Biochemist: The target is a reverse transcriptase zinc-binding domain-containing protein from Brassica.

Target sequence: MAESRNHLFFECPYSWNVWTEIAAKCNLSPNQSWDQILLDLQALRCCRPQKLLSILACQCVIYLLWTERNNRLHRQIFRPPDSVTSSVSGTIRSKIAALRDQPRLSSSMFAIWLA

Starting minibinder: DSVKEFIKFLAAFFNEIYSRIGSDKEKKFVKKALDALEEAPEEADDDDEEAEEKLEKAALAVLIYLLEIFRKP

The predicted pose of the binder on its target:
Amino acid sequence: MAESRNHLFFECPYSWNVWTEIAAKCNLSPNQSWDQILLDLQALRCCRPQKLLSILACQCVIYLLWTERNNRLHRQIFRPPDSVTSSVSGTIRSKIAALRDQPRLSSSMFAIWLA
Amino acid sequence: DSVKEFIKFLAAFFNEIYSRIGSDKEKKFVKKALDALEEAPEEADDDDEEAEEKLEKAALAVLIYLLEIFRKP
């Protein structure tokens, strides 16, 4: 019963607010269909740093939305969308920094993210 | 170092999901994806297009799997 409600949270206005803000920083057109978002990411015809950044950003959004859903269900903790978006941005910065052994790629991704 | 922390973050996430929902088959798939992520970038030069392509493919595979788990009705 509780399992069948994951899609309701991931497709609610709260979740779309978070994705829309992050997608804008990745120079992506916002969508309110995760299927279409995946197709758009696979079809990107841009440089590898931009494409990798977009994919990683989407991963971060999904993970942190899942964490927020679990906090609501198990801890009765609710964060506003801006708080989750800030956490996503911090995680994206950490993921880019984690690629410092690939400094050309990491530097290009930071340039895109901070533009 | 920082790559290992990124992989640990993903591993913790996948393991938590699988402890709640997944079968042994799904846990094996996640393990393979995590092993591929852990191996791909460690010794590549800055201009190593093969390593960059592997990172992109692994990141996309992780994303596809996350969406499969979470967006199902």
């Amino acid at each position: 019963m509780a399992e069948s409600r994951n899609h309701l949270f991931f497709e609610c206005p709260y979740s779309w607010n978070v994705w829309t803000e992050i997608a804008a920083k990745c120079n992506l057109s916002p969508n309110q269909s995760w299927d279409q978002i995946l197709l758009d990411l696979q079809a990107l015809r841009c440089c590898r740093p931009q494409k990798l950044l977009s994919i990683l950003a989407c991963q971060c959004v999904i993970y942190l939305l899942w964490t927020e859903r679990n906090n609501r269900l198990h801890r009765q903790i609710f964060r506003p969308p801006d708080s989750v978006t800030s956490s996503v941005s911090g995680t994206i910065r950490s993921k880019i920094a984690a690629l410092r052994d690939q400094p050309r790629l990491s530097s290009s991704m930071f340039a895109i993210w901070l533009a | 170092d920082s790559v290992k922390e990124f992989i640990k973050f993903l591993a913790a996430f996948f393991n938590e999901i699988y402890s709640r929902i997944g079968s042994d088959k799904e846990k094996k798939f996640v393990k393979k994806a995590l092993d591929a992520l852990e191996e791909a970038p460690e010794e590549a030069d800055d201009d190593d297009e093969e390593a960059e392509e592997k990172l992109e493919k692994a990141a996309l595979a992780v994303l596809i799997y996350l969406l499969e788990i979470f967006r199902k009705p």

Structural biologist: All structures and binding changes here are computed, not measured.

Biochemist: The first round swaps the binder's serine 2 to histidine, alanine 59 to tyrosine, phenylalanine 70 to asparagine and arginine 71 to lysine. Does affinity rise, fall or hold?

Structural biologist: Predicted affinity falls sharply, and no reliable pose emerges. Binder Phe70 normally rests against target Phe10, Ile62 and Trp66, a greasy patch that probably suits asparagine poorly.

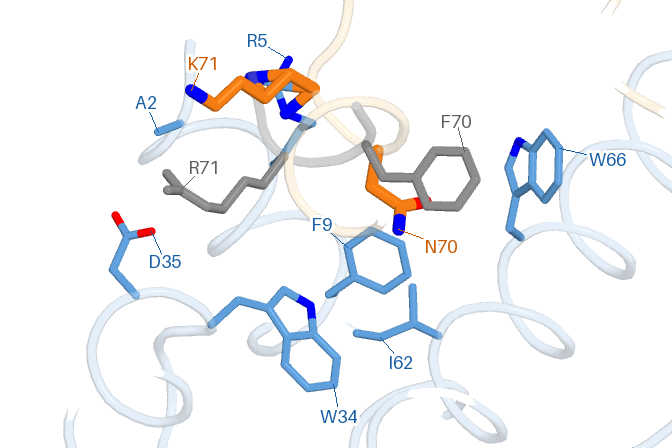
Binder phenylalanine 70 to asparagine and arginine 71 to lysine near target Trp34, Asp35 and Trp66, with old side chains gray, new ones orange and target residues blue. These views use one predicted model apiece and draw its polar contacts as dashes; the discussion ignores those that don't recur across predictions.

Biochemist: Do serine 2 to isoleucine, aspartate 46 to glutamate, glutamate 53 to tryptophan and phenylalanine 70 to tryptophan improve the fit?

Structural biologist: No, modelled binding worsens greatly, with placement uncertain. Tryptophan may be too bulky for binder Phe70's site, though the other swaps could contribute.

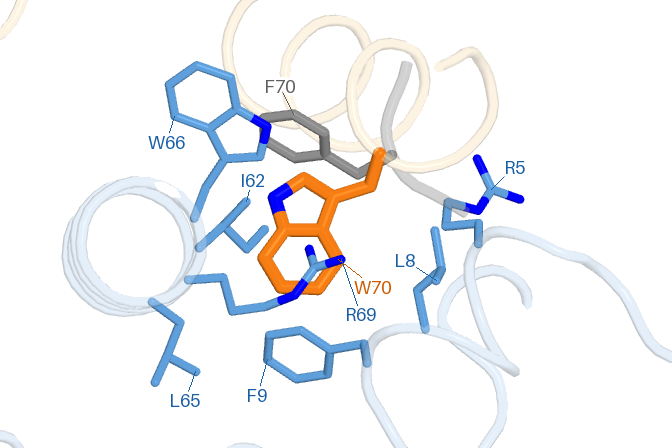
Binder phenylalanine 70 to tryptophan near target Ile62 and Trp66.

Biochemist: Are valine 3 to aspartate and arginine 71 to phenylalanine likely to make it stickier?

Structural biologist: No, it is predicted to be far less sticky and has no dependable pose. Phenylalanine cannot keep binder Arg71's salt bridge to target Asp35, but that may not be the cause.

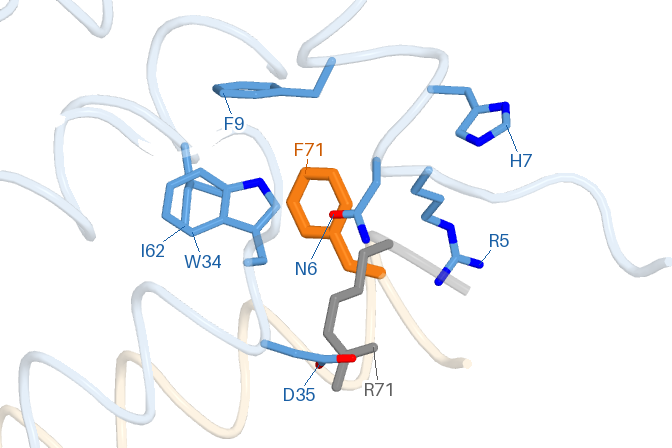
Binder arginine 71 to phenylalanine near target Trp34 and Asp35.

Biochemist: How do glutamate 42 to histidine, glutamate 56 to glutamine, leucine 67 to asparagine and arginine 71 to tyrosine alter the interaction?

Structural biologist: The computed interaction is greatly diminished, its geometry unclear. Binder Glu56 loses the charge that pairs with target Arg48 and Lys51. Polar asparagine also seems ill suited to binder Leu67's place against target Trp34, Leu38 and Ile62.

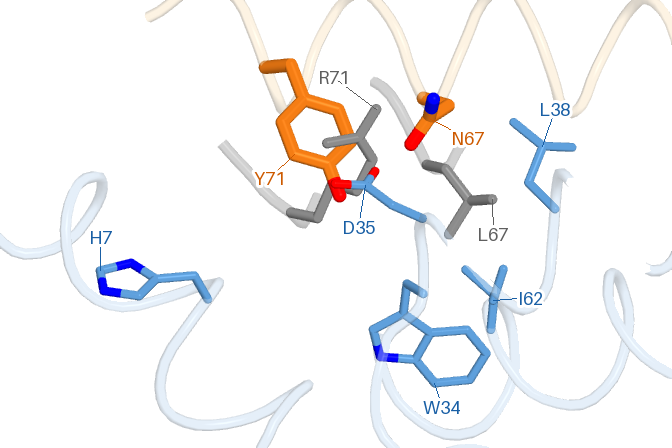
Binder arginine 71 to tyrosine and leucine 67 to asparagine, overlaid on the earlier pose, near target Trp34, Asp35 and Leu38.

Biochemist: Would valine 3 to isoleucine, aspartate 45 to serine, valine 62 to histidine and arginine 71 to asparagine beat the working design?

Structural biologist: No, the working design is expected to bind far better. Binder Val62's packing on target Gln59 and the Arg71 salt bridge may suffer, but there is no trustworthy pose to tell.

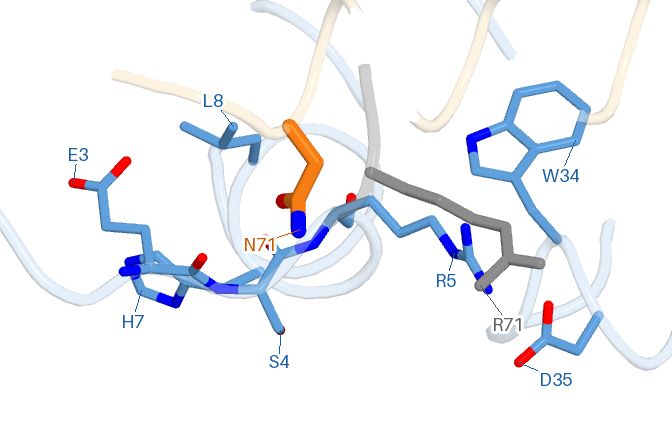
Binder arginine 71 to asparagine near target Trp34 and Asp35.

Biochemist: Is binding diminished by leucine 60 to methionine and leucine 67 to phenylalanine?

Structural biologist: No, predicted binding is about the same. Binder Met60 adds target Leu41 and Ile55 to its Gln42 contact, and binder Phe67 adds target Cys58. Binder Glu52 trades its salt bridge with target Arg104 for packing on Leu105, perhaps offsetting that. The starting sequence remains the working design.

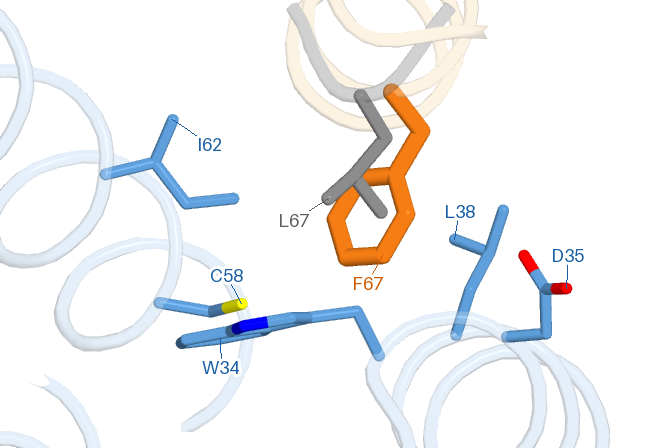
Binder leucine 67 to phenylalanine near target Trp34, Leu38, Cys58 and Ile62.

Biochemist: How would you categorise arginine 20 to tyrosine with leucine 66 to valine?

Structural biologist: As affinity-reducing in the prediction, with no settled pose. Binder Arg20 only grazes target Trp66, while binder Leu66 packs against target Gln59, which shorter valine may struggle to reach.

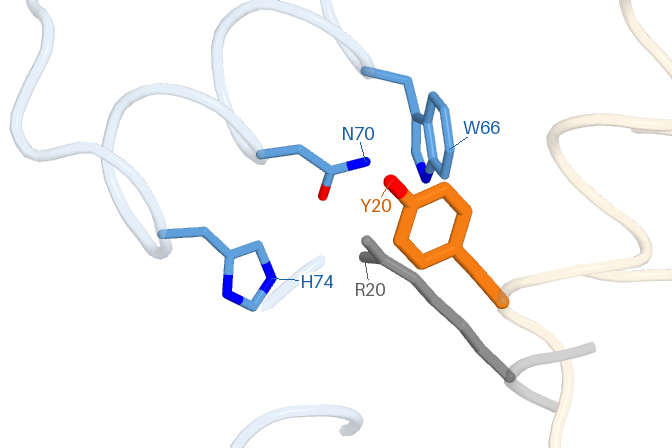
Binder arginine 20 to tyrosine, overlaid on the earlier pose, near target Trp66 and Asn70.

Biochemist: Do glutamate 16 to leucine and valine 62 to leucine improve complementarity?

Structural biologist: No, computed binding worsens, and the placement is doubtful. Binder Glu16 has no stable contact here, and Val62 stays hydrophobic, so the contacts offer little explanation.

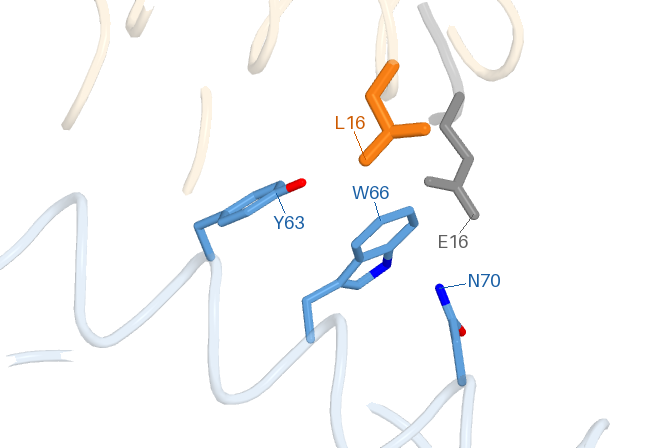
Binder glutamate 16 to leucine near target Tyr63 and Trp66.

Biochemist: Might valine 3 to isoleucine and glutamate 56 to lysine make it stickier?

Structural biologist: No, it should be far less sticky by prediction, and no convincing pose appears. Binder Val3 has no regular partner, so the likelier cause is binder Lys56 repelling target Arg48 and Lys51, which glutamate attracts.

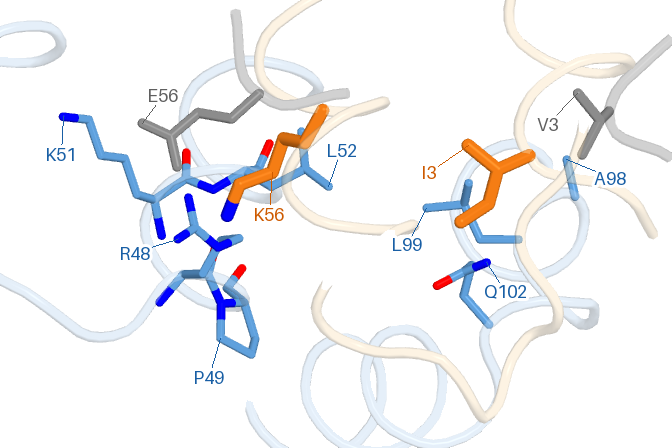
Binder glutamate 56 to lysine and valine 3 to isoleucine, overlaid on the earlier pose, near target Arg48, Lys51 and Leu99.

Biochemist: What happens with arginine 20 to leucine, aspartate 46 to glutamine, leucine 67 to threonine and phenylalanine 70 to asparagine?

Structural biologist: The modelled interaction weakens, and the pose is unresolved. Smaller, polar side chains at binder positions 67 and 70 presumably cover the hydrophobic surface around target Ile62 poorly.

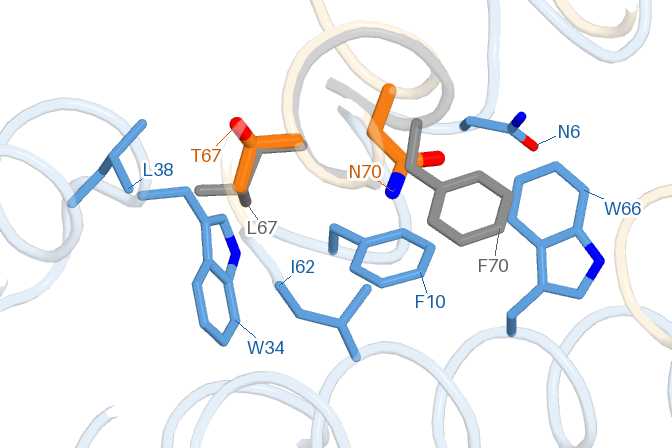
Binder phenylalanine 70 to asparagine and leucine 67 to threonine near target Phe10, Trp34 and Ile62.

Biochemist: Would phenylalanine 6 to histidine with alanine 59 to valine be preferred?

Structural biologist: No, the working design is predicted to bind better, and the variant cannot be placed reliably. Histidine may pack less well than binder Phe6 against target Leu56 and Lys95. Valine could also crowd binder Ala59's backbone hydrogen bond to target Gln59.

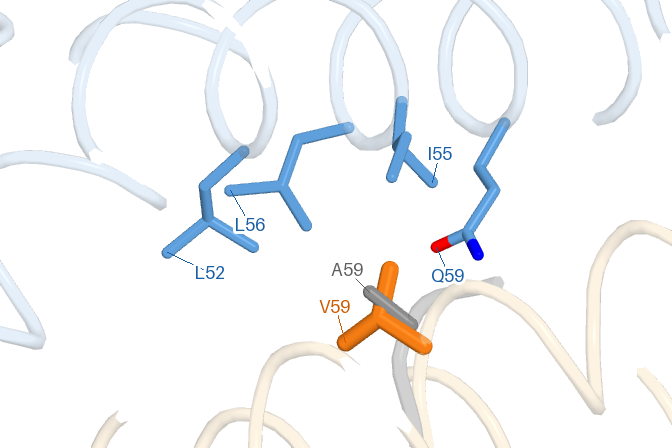
Binder alanine 59 to valine near target Ile55, Leu56 and Gln59.

Biochemist: Do leucine 10 to isoleucine, phenylalanine 14 to leucine, leucine 67 to phenylalanine and lysine 72 to methionine diminish binding?

Structural biologist: No, predicted binding is enhanced, and all four enter the working design. Binder Phe67 again reaches target Cys58, and binder Met72 gains a backbone hydrogen bond to target Ser4. Binder Ile10 and Leu14 make little or no contact, but nearby Ser2 and Phe6 gain contacts around target Ala98, Leu99 and Asp101. No single swap earns the credit, especially as Phe67 also appears in the neutral round.

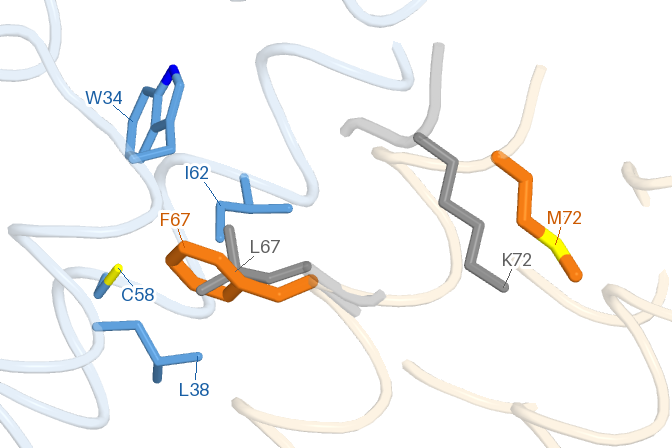
Binder leucine 67 to phenylalanine and lysine 72 to methionine, with target Trp34, Leu38, Cys58 and Ile62.

Biochemist: Where do you class valine 3 to serine with glutamate 16 to phenylalanine?

Structural biologist: As reducing computed affinity. Binder Glu16 now hydrogen-bonds to target Tyr63, and phenylalanine keeps only the packing, a plausible cost. Binder position 3 just brushes target Gln102 either way.

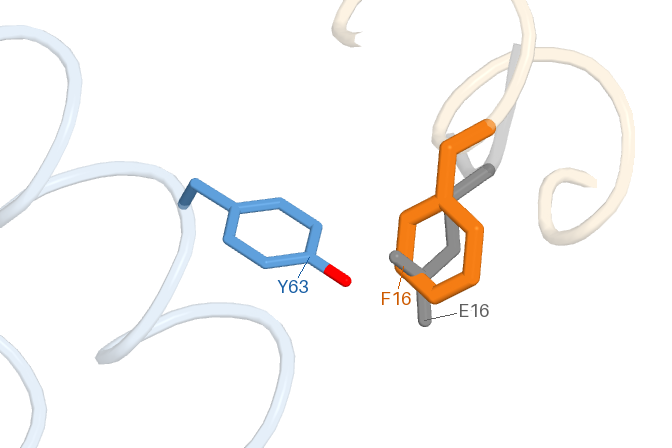
Binder glutamate 16 to phenylalanine beside target Tyr63.

Biochemist: Do aspartate 46 to lysine and leucine 66 to isoleucine improve the fit?

Structural biologist: No, modelled binding worsens. Binder Ile66 adds target Ile62 to its Gln59 contact, but binder Lys46 loses aspartate's contact with target Pro103. Binder Phe6 and Ile64 also slip off target Ala98 and Leu38, respectively, perhaps outweighing the gains.

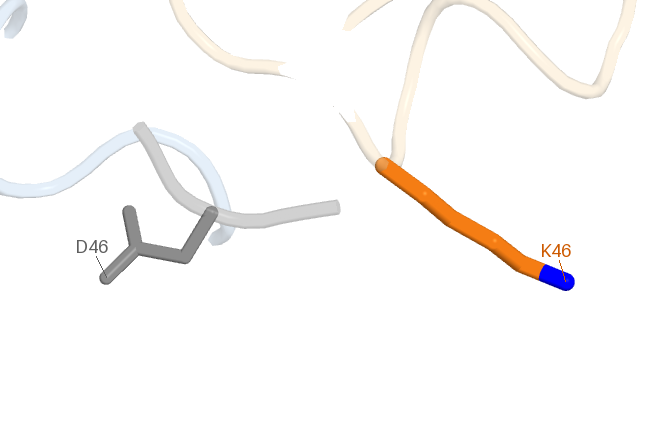
Binder aspartate 46 to lysine, with the old binder overlaid on the new pose and no target residue close enough to draw.

Biochemist: Are phenylalanine 13 to tyrosine and glutamate 26 to glutamine likely to make it stickier?

Structural biologist: Yes, it is predicted to be stickier, and both are kept. Binder Tyr13 still packs on target Tyr63, drops the Cys60 contact and hydrogen-bonds to target Gln59, presumably through its hydroxyl. Binder Gln26 makes no lasting contact, so tyrosine is the likelier contributor, though it is not tested alone.

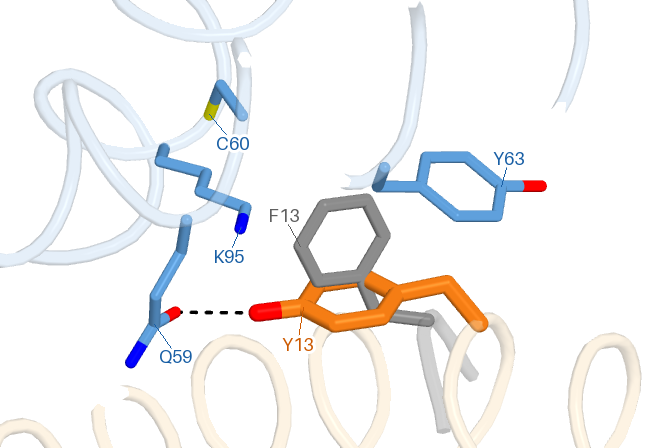
Binder phenylalanine 13 to tyrosine near target Gln59, Cys60 and Tyr63.

Biochemist: How do alanine 44 to isoleucine and isoleucine 64 to threonine alter the interaction?

Structural biologist: The computed interaction is enhanced, and both carry forward. In a binder loop, Ile44 keeps alanine's backbone hydrogen bond to target Gln102 and adds packing there, while binder Thr64 largely lets go of target Leu38. Binder Glu5 and Phe9 gain packing on target Ala98 and Ser94, respectively. The binder's Arg71 salt bridge disappears, so it seems dispensable here.

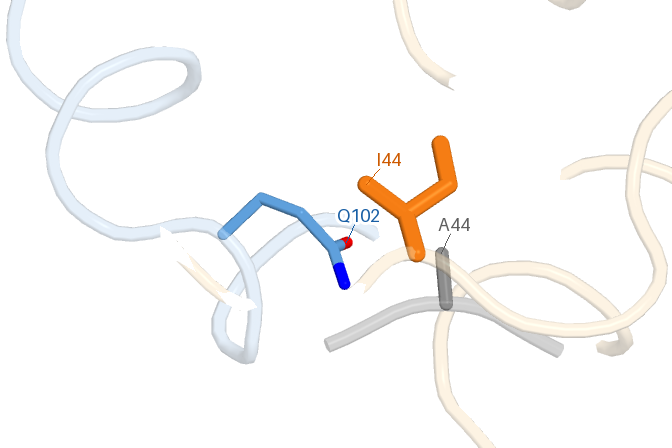
Binder alanine 44 to isoleucine beside target Gln102.

Biochemist: Which design is best overall?

Structural biologist: This one, with a confidently modelled interface and far better predicted binding than the start: DSVKEFIKFIAAYLNEIYSRIGSDKQKKFVKKALDALEEAPEEIDDDDEEAEEKLEKAALAVLTYLFEIFRMP

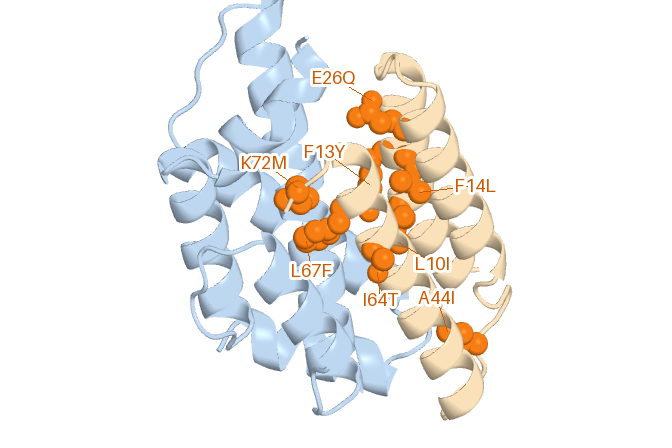
The final complex, with the target pale blue, the binder pale orange and side chains that differ from the start as orange spheres.

Biochemist: What does this target want from a binder?

Structural biologist: The predictions favor large hydrophobic side chains along the binder's third helix and tail: Leu63, Phe67, Phe70 and Met72 cover the patch including target Phe10, Trp34, Leu38 and Ile62. They also favor a small residue at binder position 59, and acidic Glu56 facing target Arg48 and Lys51.

On the binder's first helix, they favor aromatic Phe6 and Phe9 around target Lys95, with Tyr13 and Glu16 hydrogen-bonding to target Gln59 and Tyr63. Binder Ser2 and Ile44 engage target Gln102.

They argue against polar residues at binder positions 67 and 70, a positive charge at 56 and purely hydrophobic replacements at 16. Since swaps always come in groups, each preference is an inference.